Successive Edits to a Nanobody Against the Pollen Allergen Bet v 1-D/H

The target was the major pollen allergen Bet v 1-D/H, with the sequence: MVAGVLTQEFTSTVSVDRLWKAGVDDAHNLLPTLLPHIISSIEVLQGSGGPGTLKKFTFTNAETDYKHLTDRVDVYDAPNHIFKHSVIEGGLIGTKLKSYGFEVKVEAAEGGCLIKMKVEYDSIDGGFPTEEEAEKIIGEVVGMTKAVEGHLLANPGAYN
The binder was a nanobody, numbered sequentially along its chain, which started as: QVQLQESGGGLVQPGGSLRLSCSASGSNFGFLSLGWYRQALGKQRELVANIDILDNIDYIDSVKGRFTISRDNAKNMVYLQMNSLKPEDTAVYFCNAEHWSSSSTSGPRDYWGQGTQVTVSS

Structure prediction before any mutation:
């Protein structure tokens, strides 16, 4: 059993509230419109955003070794802007990882916010992930977050 | 690690056209911000065109209306179509990618190709 953690963070001039609304609350609608070459759809299977909510991601097949995954919201802490979710089916589950999940925390910072992203995993095989594979996994998380940020910067009225 | 390889440079007469290509490997292409820069002899490298992960495009003023950047996410390619070429477009053209990685906590990393020569002369 090999457990690991990947982290990344960056600052933004976008407010905490706008980042949270777009990147967490409405991400299932927003991301497929921003990144149609990666994400075909995100379908809410049950729940309304709190713990236990299930969402099915369907990918466009250009970027991943798998066609879909289903995740579950584990933590939705709006006052502290902490969001955690875990993949329960599909994705890398059963082939590379026994478990993996994601955390985003958005903190106020001078001029905007600090966005902290984390991936936690438990590998089936001690050889996964290599450094290159780890960079790909965390880079995808950062890329989705940067897409949301880019949208908010280009559209000052969105998610006020 | 992102690896970039340019192609398509060459010698062309004023008013002619060239299409530069850049292939990217070693990273998730759809999450790269991609650009073309150029460096003329004795000058600093300058941005020519950029296309970000949302397909927002910027050009330096001197190439607007003549150059077109595009990306093909299925083939991991970025292109620069250069029309109505002028002698002042003569330079080595470099493909650029901006990528965030797990080993960097201070910001994105820039990756560069080796460059391809474009020469515009009669």
């Amino acid at each position: 059993m090999v457990a690991g953690v990947l982290t990344q963070e960056f600052t933004s001039t976008v407010s905490v509230d706008r980042l949270w609304k777009a990147g967490v609350d409405d991400a299932h609608n927003l991301l497929p419109t921003l990144l149609p070459h990666i994400i075909s759809s995100i379908e809410v299977l049950q729940g309304s955003g709190g713990p236990g909510t299930l969402k099915k991601f369907t990918f466009t097949n250009a970027e991943t070794d798998y066609k879909h995954l289903t995740d579950r919201v584990d933590v939705y802490d709006a006052p502290n802007h902490i969001f955690k979710h875990s993949v329960i089916e599909g994705g890398l589950i059963g082939t590379k990882l026994k478990s993996y999940g994601f955390e985003v925390k958005v903190e106020a910072a001078e001029g905007g916010c600090l966005i902290k992203m984390k991936v936690e995993y438990d590998s089936i095989d001690g050889g996964f992930p290599t450094e290159e594979e780890a960079e790909k996994i965390i880079g995808e998380v950062v890329g989705m977050t940067k897409a949301v940020e880019g949208h908010l910067l280009a559209n000052p009225g969105a998610y006020n | 690690q992102v690896q970039l390889q340019e192609s398509g440079g060459g010698l062309v007469q004023p008013g002619g056209s060239l299409r530069l290509s850049c292939s990217a490997s070693g990273s998730n292409f759809g999450f790269l911000s991609l650009g073309w820069y150029r460096q003329a002899l004795g000058k600093q490298r300058e941005l020519v065109a950029n296309i970000d992960i949302l397909d927002n495009i910027d050009y330096i003023d001197s190439v607007k209306g003549r150059f077109t950047i595009s990306r093909d996410n299925a083939k991991n390619m970025v292109y620069l179509q250069m029309n109505s070429l002028k002698p002042e477009d003569t330079a080595v053209y470099f493909c650029n990618a901006e990528h965030w990685s797990s080993s960097s906590t201070s910001g994105p990393r820039d990756y560069w190709g080796q460059g391809t020569q474009v020469t515009v002369s009669s």
Every structure described here was modelled, and every effect on binding was predicted by scoring those modelled interfaces; nothing was measured.

1. The first design placed valine in place of Leu54, in the second CDR loop. The edit was expected to help, and it became the running best. Leu54 had packed against the target's Leu34, Ala147, Gly150 and His151; Val54 kept all of these but His151. Nearby, the side chain of the binder's Asn56 gained a hydrogen bond to the backbone of Gly150, while Asn28 lost its packing on Glu140. A plausible reason is that the smaller valine still covered this largely nonpolar patch, with the new hydrogen bond as a bonus.

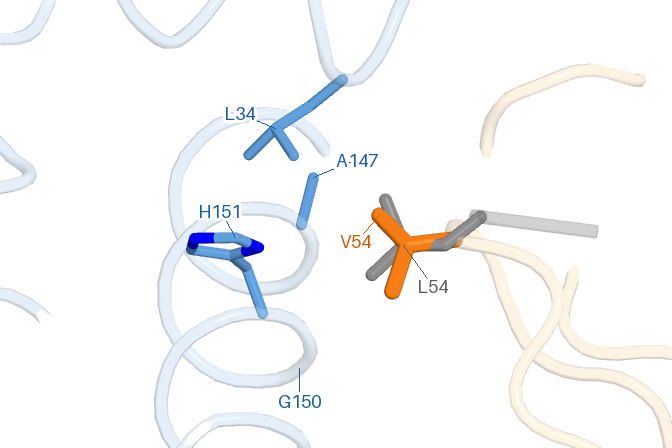
Valine in place of Leu54, with the old side chain in gray, the new one in orange, and the target's Leu34, Ala147, Gly150 and His151 in blue. These views use one predicted model apiece and draw its polar contacts as dashes; the description keeps to bonds found in a majority of the models.

2. The second design combined leucine in place of Phe31 (CDR1), tyrosine in place of His99 (CDR3) and arginine in place of Tyr111 (CDR3). The calculation favored the set, and all three edits were carried forward. Phe31 had packed on the target's Ile38, Glu140, Gly143 and Met144; Leu31 exchanged Met144 for Leu35. His99 had only grazed Gly139, whereas Tyr99 packed on Glu135. Position 111 went from no steady contact to a marginal one with Glu135. Leucine is nonpolar and probably suited the greasy part of its site, but the three contributions cannot be separated.

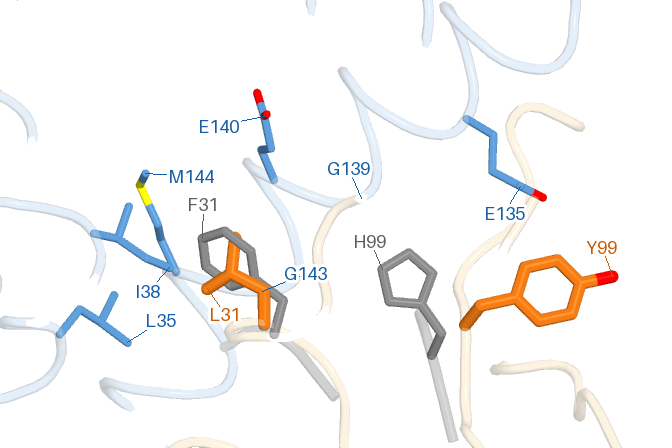
Leucine in place of Phe31 and tyrosine in place of His99, near the target's Leu35, Ile38, Glu135, Gly139, Glu140, Gly143 and Met144.

3. The third design put tyrosine in place of Ser27 (CDR1) and lysine in place of Arg111. Together they were expected to hurt badly, and the running best stood. Ser27 had packed on the target's Lys136, but Tyr27 made only slight contact with Gly139. Lys111 lost even the weak touch on Glu135 that arginine had made, and the backbone hydrogen bond from Gly30 to His37 disappeared. The larger side chain at position 27 may have found no good place here, though the pair leaves the blame shared.

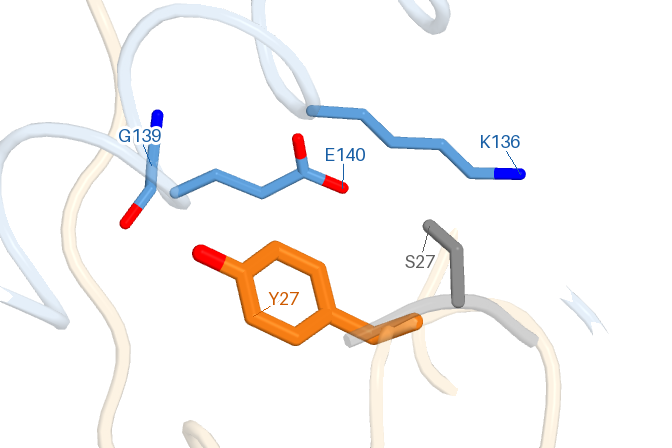
Tyrosine in place of Ser27, near the target's Lys136, Gly139 and Glu140.

4. The fourth design tested tyrosine in place of Ser27 alone. The calculation strongly disfavored it, so serine stayed. The contact with the target's Lys136 was replaced by a hydrogen bond from the tyrosine side chain to the backbone of Gly139. Elsewhere, Ser102 came to pack on Glu135 and Arg109 formed a salt bridge with it, while Tyr99 lost its own packing there. These contacts, gains included, do not explain so large a drop.

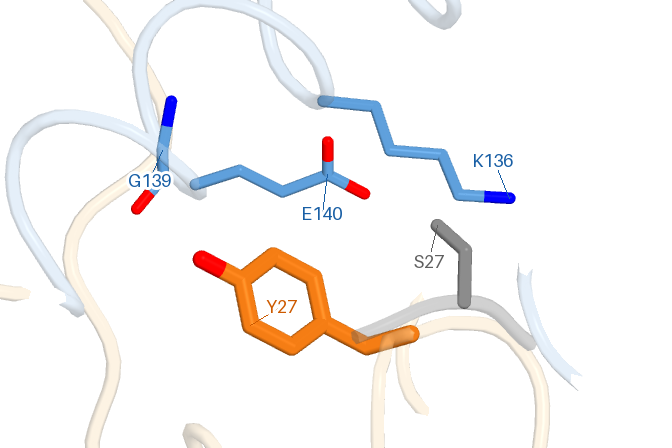
Tyrosine in place of Ser27 as a single edit, with the target's Lys136, Gly139 and Glu140.

5. The fifth design carried leucine in place of Tyr99 and serine in place of Thr105, both in CDR3. The calculation saw practically no change, and neither edit was kept. Tyr99 had packed on the target's Glu135, which Leu99 met only marginally. Thr105 had made a backbone hydrogen bond to Gln8, and Ser105 had no steady contact. The side chain of Ser102, however, gained a hydrogen bond to the backbone of Thr7, which may have offset these losses.

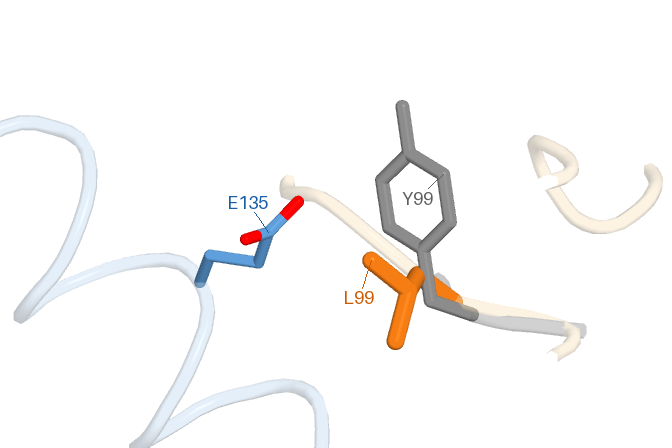
Leucine in place of Tyr99, near the target's Glu135.

6. The sixth design paired tyrosine in place of Phe29 (CDR1) with asparagine in place of Val54 (CDR2). It was expected to hurt severely, and the running best was retained. The model gave no dependable placement for this version, so its new contacts cannot be read. Before the edits, Phe29 made a backbone hydrogen bond to the target's Glu63, and Val54 packed on Leu34, Ala147 and Gly150. Polar asparagine was probably a poor match for that nonpolar patch, although Tyr29 may also have contributed.

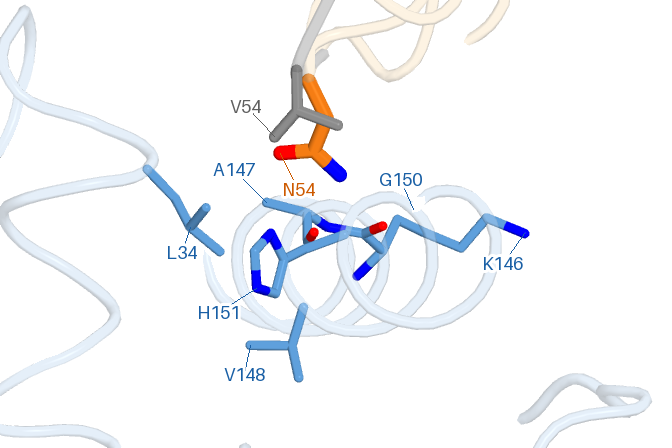
Asparagine in place of Val54, laid onto the earlier design's pose beside the target's Leu34, Lys146, Ala147, Val148, Gly150 and His151.

7. The seventh design had arginine in place of Ser101, in CDR3. This single edit was heavily disfavored by the calculation and was dropped. Ser101 had made a backbone hydrogen bond to the target's Gln8, and Arg101 preserved it. The arginine also packed on Glu135 and formed a salt bridge with it, while Asn73 gained a hydrogen bond to His37. On contacts alone the edit looks like an improvement, so they do not account for the result.

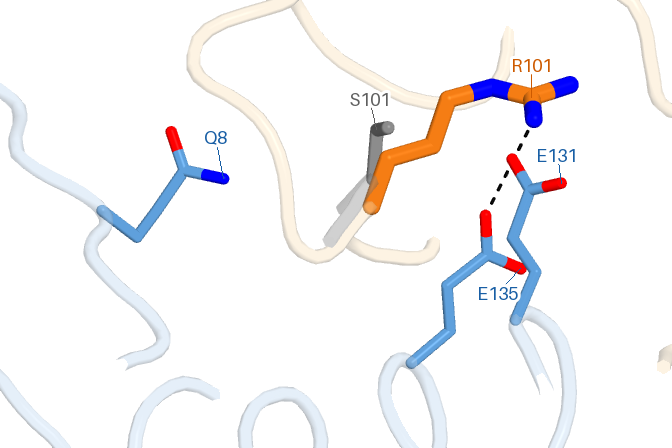
Arginine in place of Ser101, with the target's Gln8, Glu131 and Glu135.

8. The eighth design brought together glutamine in place of Leu31, aspartate in place of Ser102 and threonine in place of Ser106. The combination was expected to hurt greatly, and none of it was adopted. No reliable modelled interface emerged. Previously, Leu31 had packed on the target's Leu35, Ile38, Glu140 and Gly143, Ser102 on Ile138, and Ser106 had lightly touched Gln8 and Glu9. One likely problem is that Gln31 and Asp102 put polar or charged groups where the partners were partly nonpolar, but the edits were not tested apart.

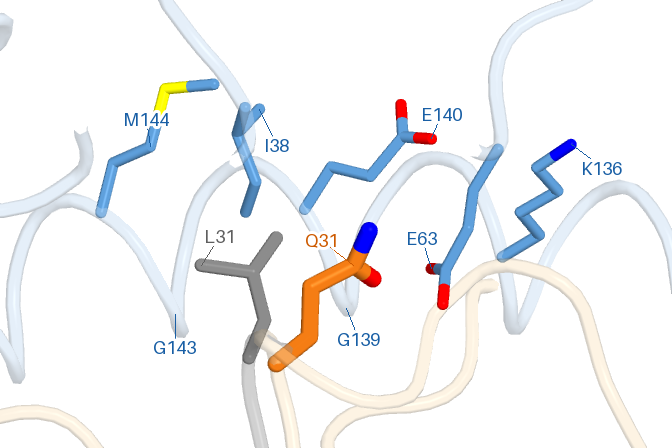
Glutamine in place of Leu31, laid onto the earlier design's pose near the target's Ile38, Glu63, Lys136, Gly139, Glu140, Gly143 and Met144.

9. The ninth design introduced phenylalanine in place of Trp100, lysine in place of Thr105 and threonine in place of Ser106, all in CDR3. The calculation disfavored it by a wide margin, and the running best was unchanged. The pose was too uncertain to show new contacts. Trp100 had packed on the target's Gln8, Phe10, Val142 and Lys146. Phenylalanine is aromatic too, but smaller, and may have filled this site less completely; the other two edits could equally have mattered.

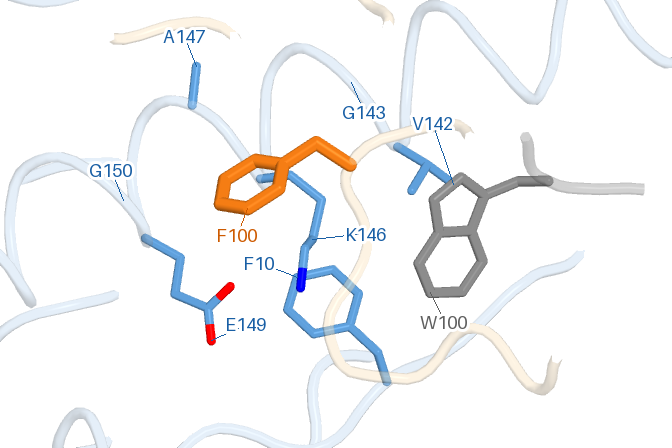
Phenylalanine in place of Trp100, laid onto the earlier design's pose near the target's Phe10, Val142, Gly143, Lys146, Ala147, Glu149 and Gly150.

10. The tenth design joined serine in place of Phe29 with glutamine in place of Ser102. It was expected to hurt by a large amount, and both edits were left behind. Here too the model could not place the binder with confidence. Phe29 had offered a backbone hydrogen bond to the target's Glu63, and Ser102 had packed on Ile138. The longer, polar glutamine may have crowded its site, but the loss of the bulky Phe29 is an equally open explanation.

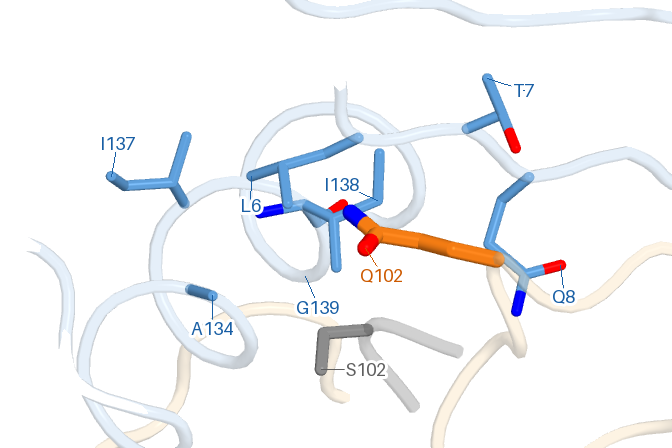
Glutamine in place of Ser102, laid onto the earlier design's pose near the target's Leu6, Thr7, Gln8, Ala134, Ile137, Ile138 and Gly139.

11. The eleventh design used tyrosine in place of Leu31 and asparagine in place of Gly107 (CDR3). The calculation rated it much poorer than the running best, which remained in place. Tyr31 still packed on the target's Ile38, Glu140 and Gly143, and exchanged Leu35 for Met144. Asn107 lost glycine's faint touch on Gln8, and Tyr99 no longer packed on Glu135. The lost contacts point the right way but seem too few to explain the size of the penalty.

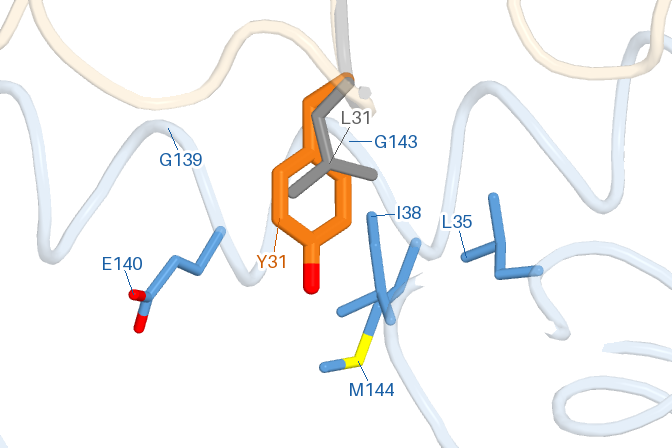
Tyrosine in place of Leu31, near the target's Leu35, Ile38, Gly139, Glu140, Gly143 and Met144.

12. The twelfth design set tyrosine in place of Ser27 alongside proline in place of Ser33, both in CDR1. The pair was expected to help, and both edits entered the running best. Ser27 had packed only on the target's Lys136; Tyr27 now packed on Glu132, Glu135 and Lys136 and hydrogen-bonded to Glu135. Leu31 also reached Met144, Ser102 packed on Glu135 and Thr105 on Gln8, while Trp100 lost Lys146. Position 33 touched nothing before or after. Since Tyr27 alone had been disfavored, the rigid proline may have helped the loop present it, though proline was never tried by itself.

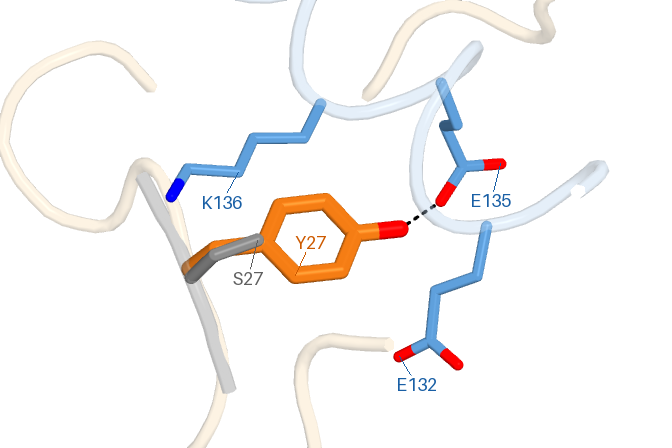
Tyrosine in place of Ser27, near the target's Glu132, Glu135 and Lys136.

13. The thirteenth design held alanine in place of Gly30 (CDR1) and serine in place of Asn56 (CDR2). Together they were strongly disfavored by the calculation, and neither was kept. Gly30 had made a backbone hydrogen bond to the target's His37; Ala30 packed on Ile38 instead. Ser56 lost the side-chain hydrogen bond that Asn56 had made to the backbone of Gly150, possibly because serine is shorter. Tyr27, Asn28 and Leu31 each lost a contact as well, so the harm cannot be assigned to one edit.

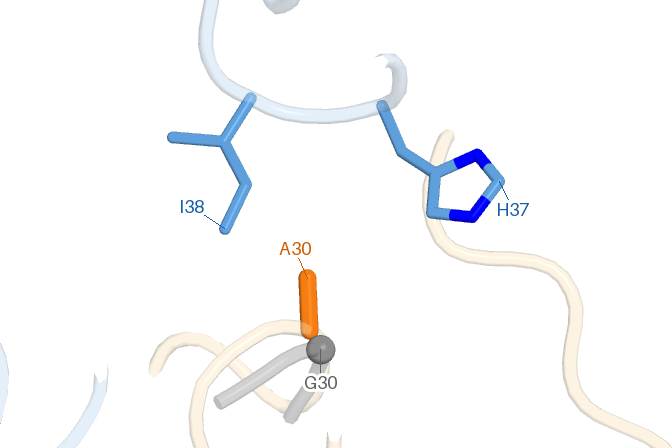
Alanine in place of Gly30, near the target's His37 and Ile38.

14. The fourteenth design tried leucine in place of Tyr27, with Pro33 still present. It was expected to hurt, and tyrosine stayed. Leu27 had no steady contact, giving up the packing on the target's Glu132, Glu135 and Lys136 and the hydrogen bond to Glu135; Leu31 also lost Met144. Leucine cannot hydrogen-bond through its side chain, which probably made it a weaker partner for this charged surface.

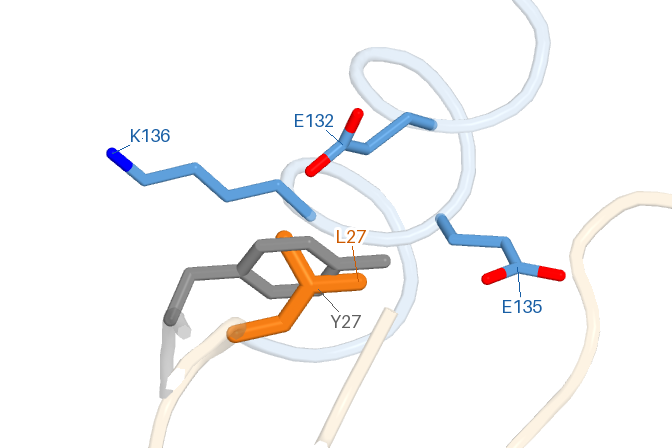
Leucine in place of Tyr27, near the target's Glu132, Glu135 and Lys136.

15. The fifteenth design changed one residue, with threonine in place of Leu31. The calculation disfavored it sharply, and leucine was retained. Leu31 had packed on the target's Leu35, Ile38, Glu140, Gly143 and Met144, but with Thr31 the model gave no trustworthy pose. Threonine is smaller and more polar, so it probably covered the nonpolar residues here less well.

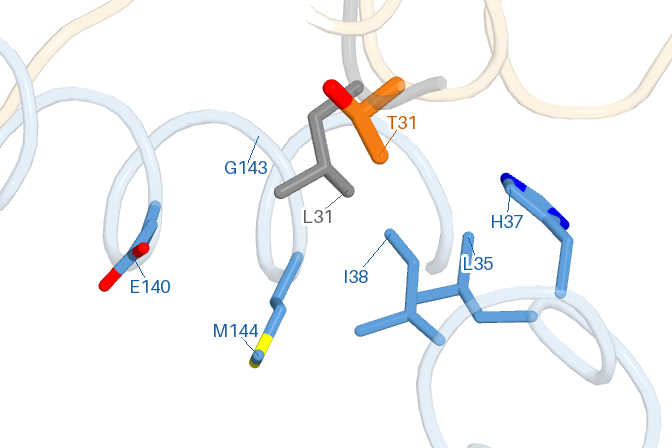
Threonine in place of Leu31, laid onto the earlier design's pose near the target's Leu35, His37, Ile38, Glu140, Gly143 and Met144.

16. The sixteenth design contained histidine in place of Tyr27, lysine in place of Ser102 and arginine in place of Ser103. The set was expected to hurt, and the running best held. His27 kept the packing on the target's Glu132, Glu135 and Lys136 but not the hydrogen bond to Glu135. Lys102 added Glu131 to its contacts with Ala134 and Glu135, and Arg103 formed a salt bridge with Glu131. Tyr99 and Thr105 lost their packing on Glu135 and Gln8. The added charge pairing evidently did not offset the losses in the calculation, but the edits were not separated.

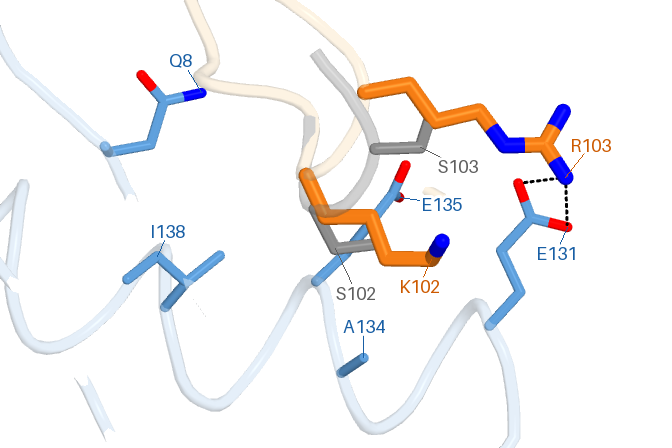
Lysine in place of Ser102 and arginine in place of Ser103, near the target's Gln8, Glu131, Ala134, Glu135 and Ile138.

The best design overall was the twelfth, carrying Tyr27, Leu31, Pro33, Val54, Tyr99 and Arg111, and it was predicted to be far better than the start: QVQLQESGGGLVQPGGSLRLSCSASGYNFGLLPLGWYRQALGKQRELVANIDIVDNIDYIDSVKGRFTISRDNAKNMVYLQMNSLKPEDTAVYFCNAEYWSSSSTSGPRDRWGQGTQVTVSS

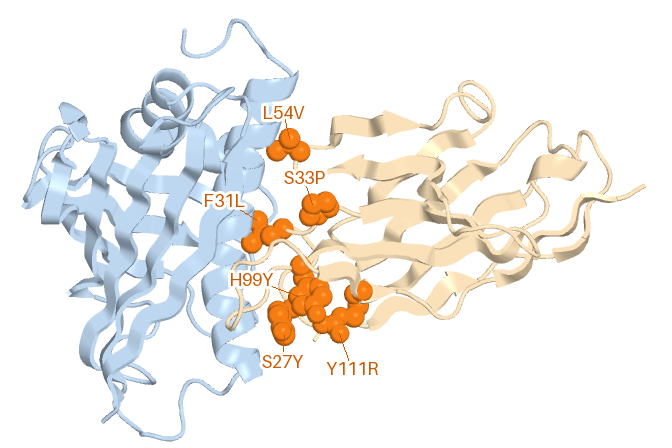
The whole final complex, with the target in pale blue, the binder in pale orange, and the side chains that differ from the start as orange spheres.

The predictions favored a binder that covers this target's nonpolar patches closely and meets its charged helix with a well-placed tyrosine. Position 31 wanted leucine, against Leu35, Ile38, Gly143 and Met144: threonine alone failed there, and glutamine and tyrosine failed in company. Position 54 wanted a compact nonpolar side chain, with valine preferred to leucine; asparagine fared badly in a pair. Position 27 favored tyrosine over leucine once Pro33 was present, but not without it. Trp100 is best kept, although its only replacement was tested with other edits. The same caution applies to keeping Gly30 and Asn56, which supply hydrogen bonds, and Phe29. Tyr99 and Thr105 seemed more tolerant, at least when changed together. Ser101 should stay small, and larger or charged groups at Ser102 never came out ahead, though always in combinations. Above all, new salt bridges to Glu131 or Glu135 should not be taken as gains in themselves, since designs that formed them were still disfavored.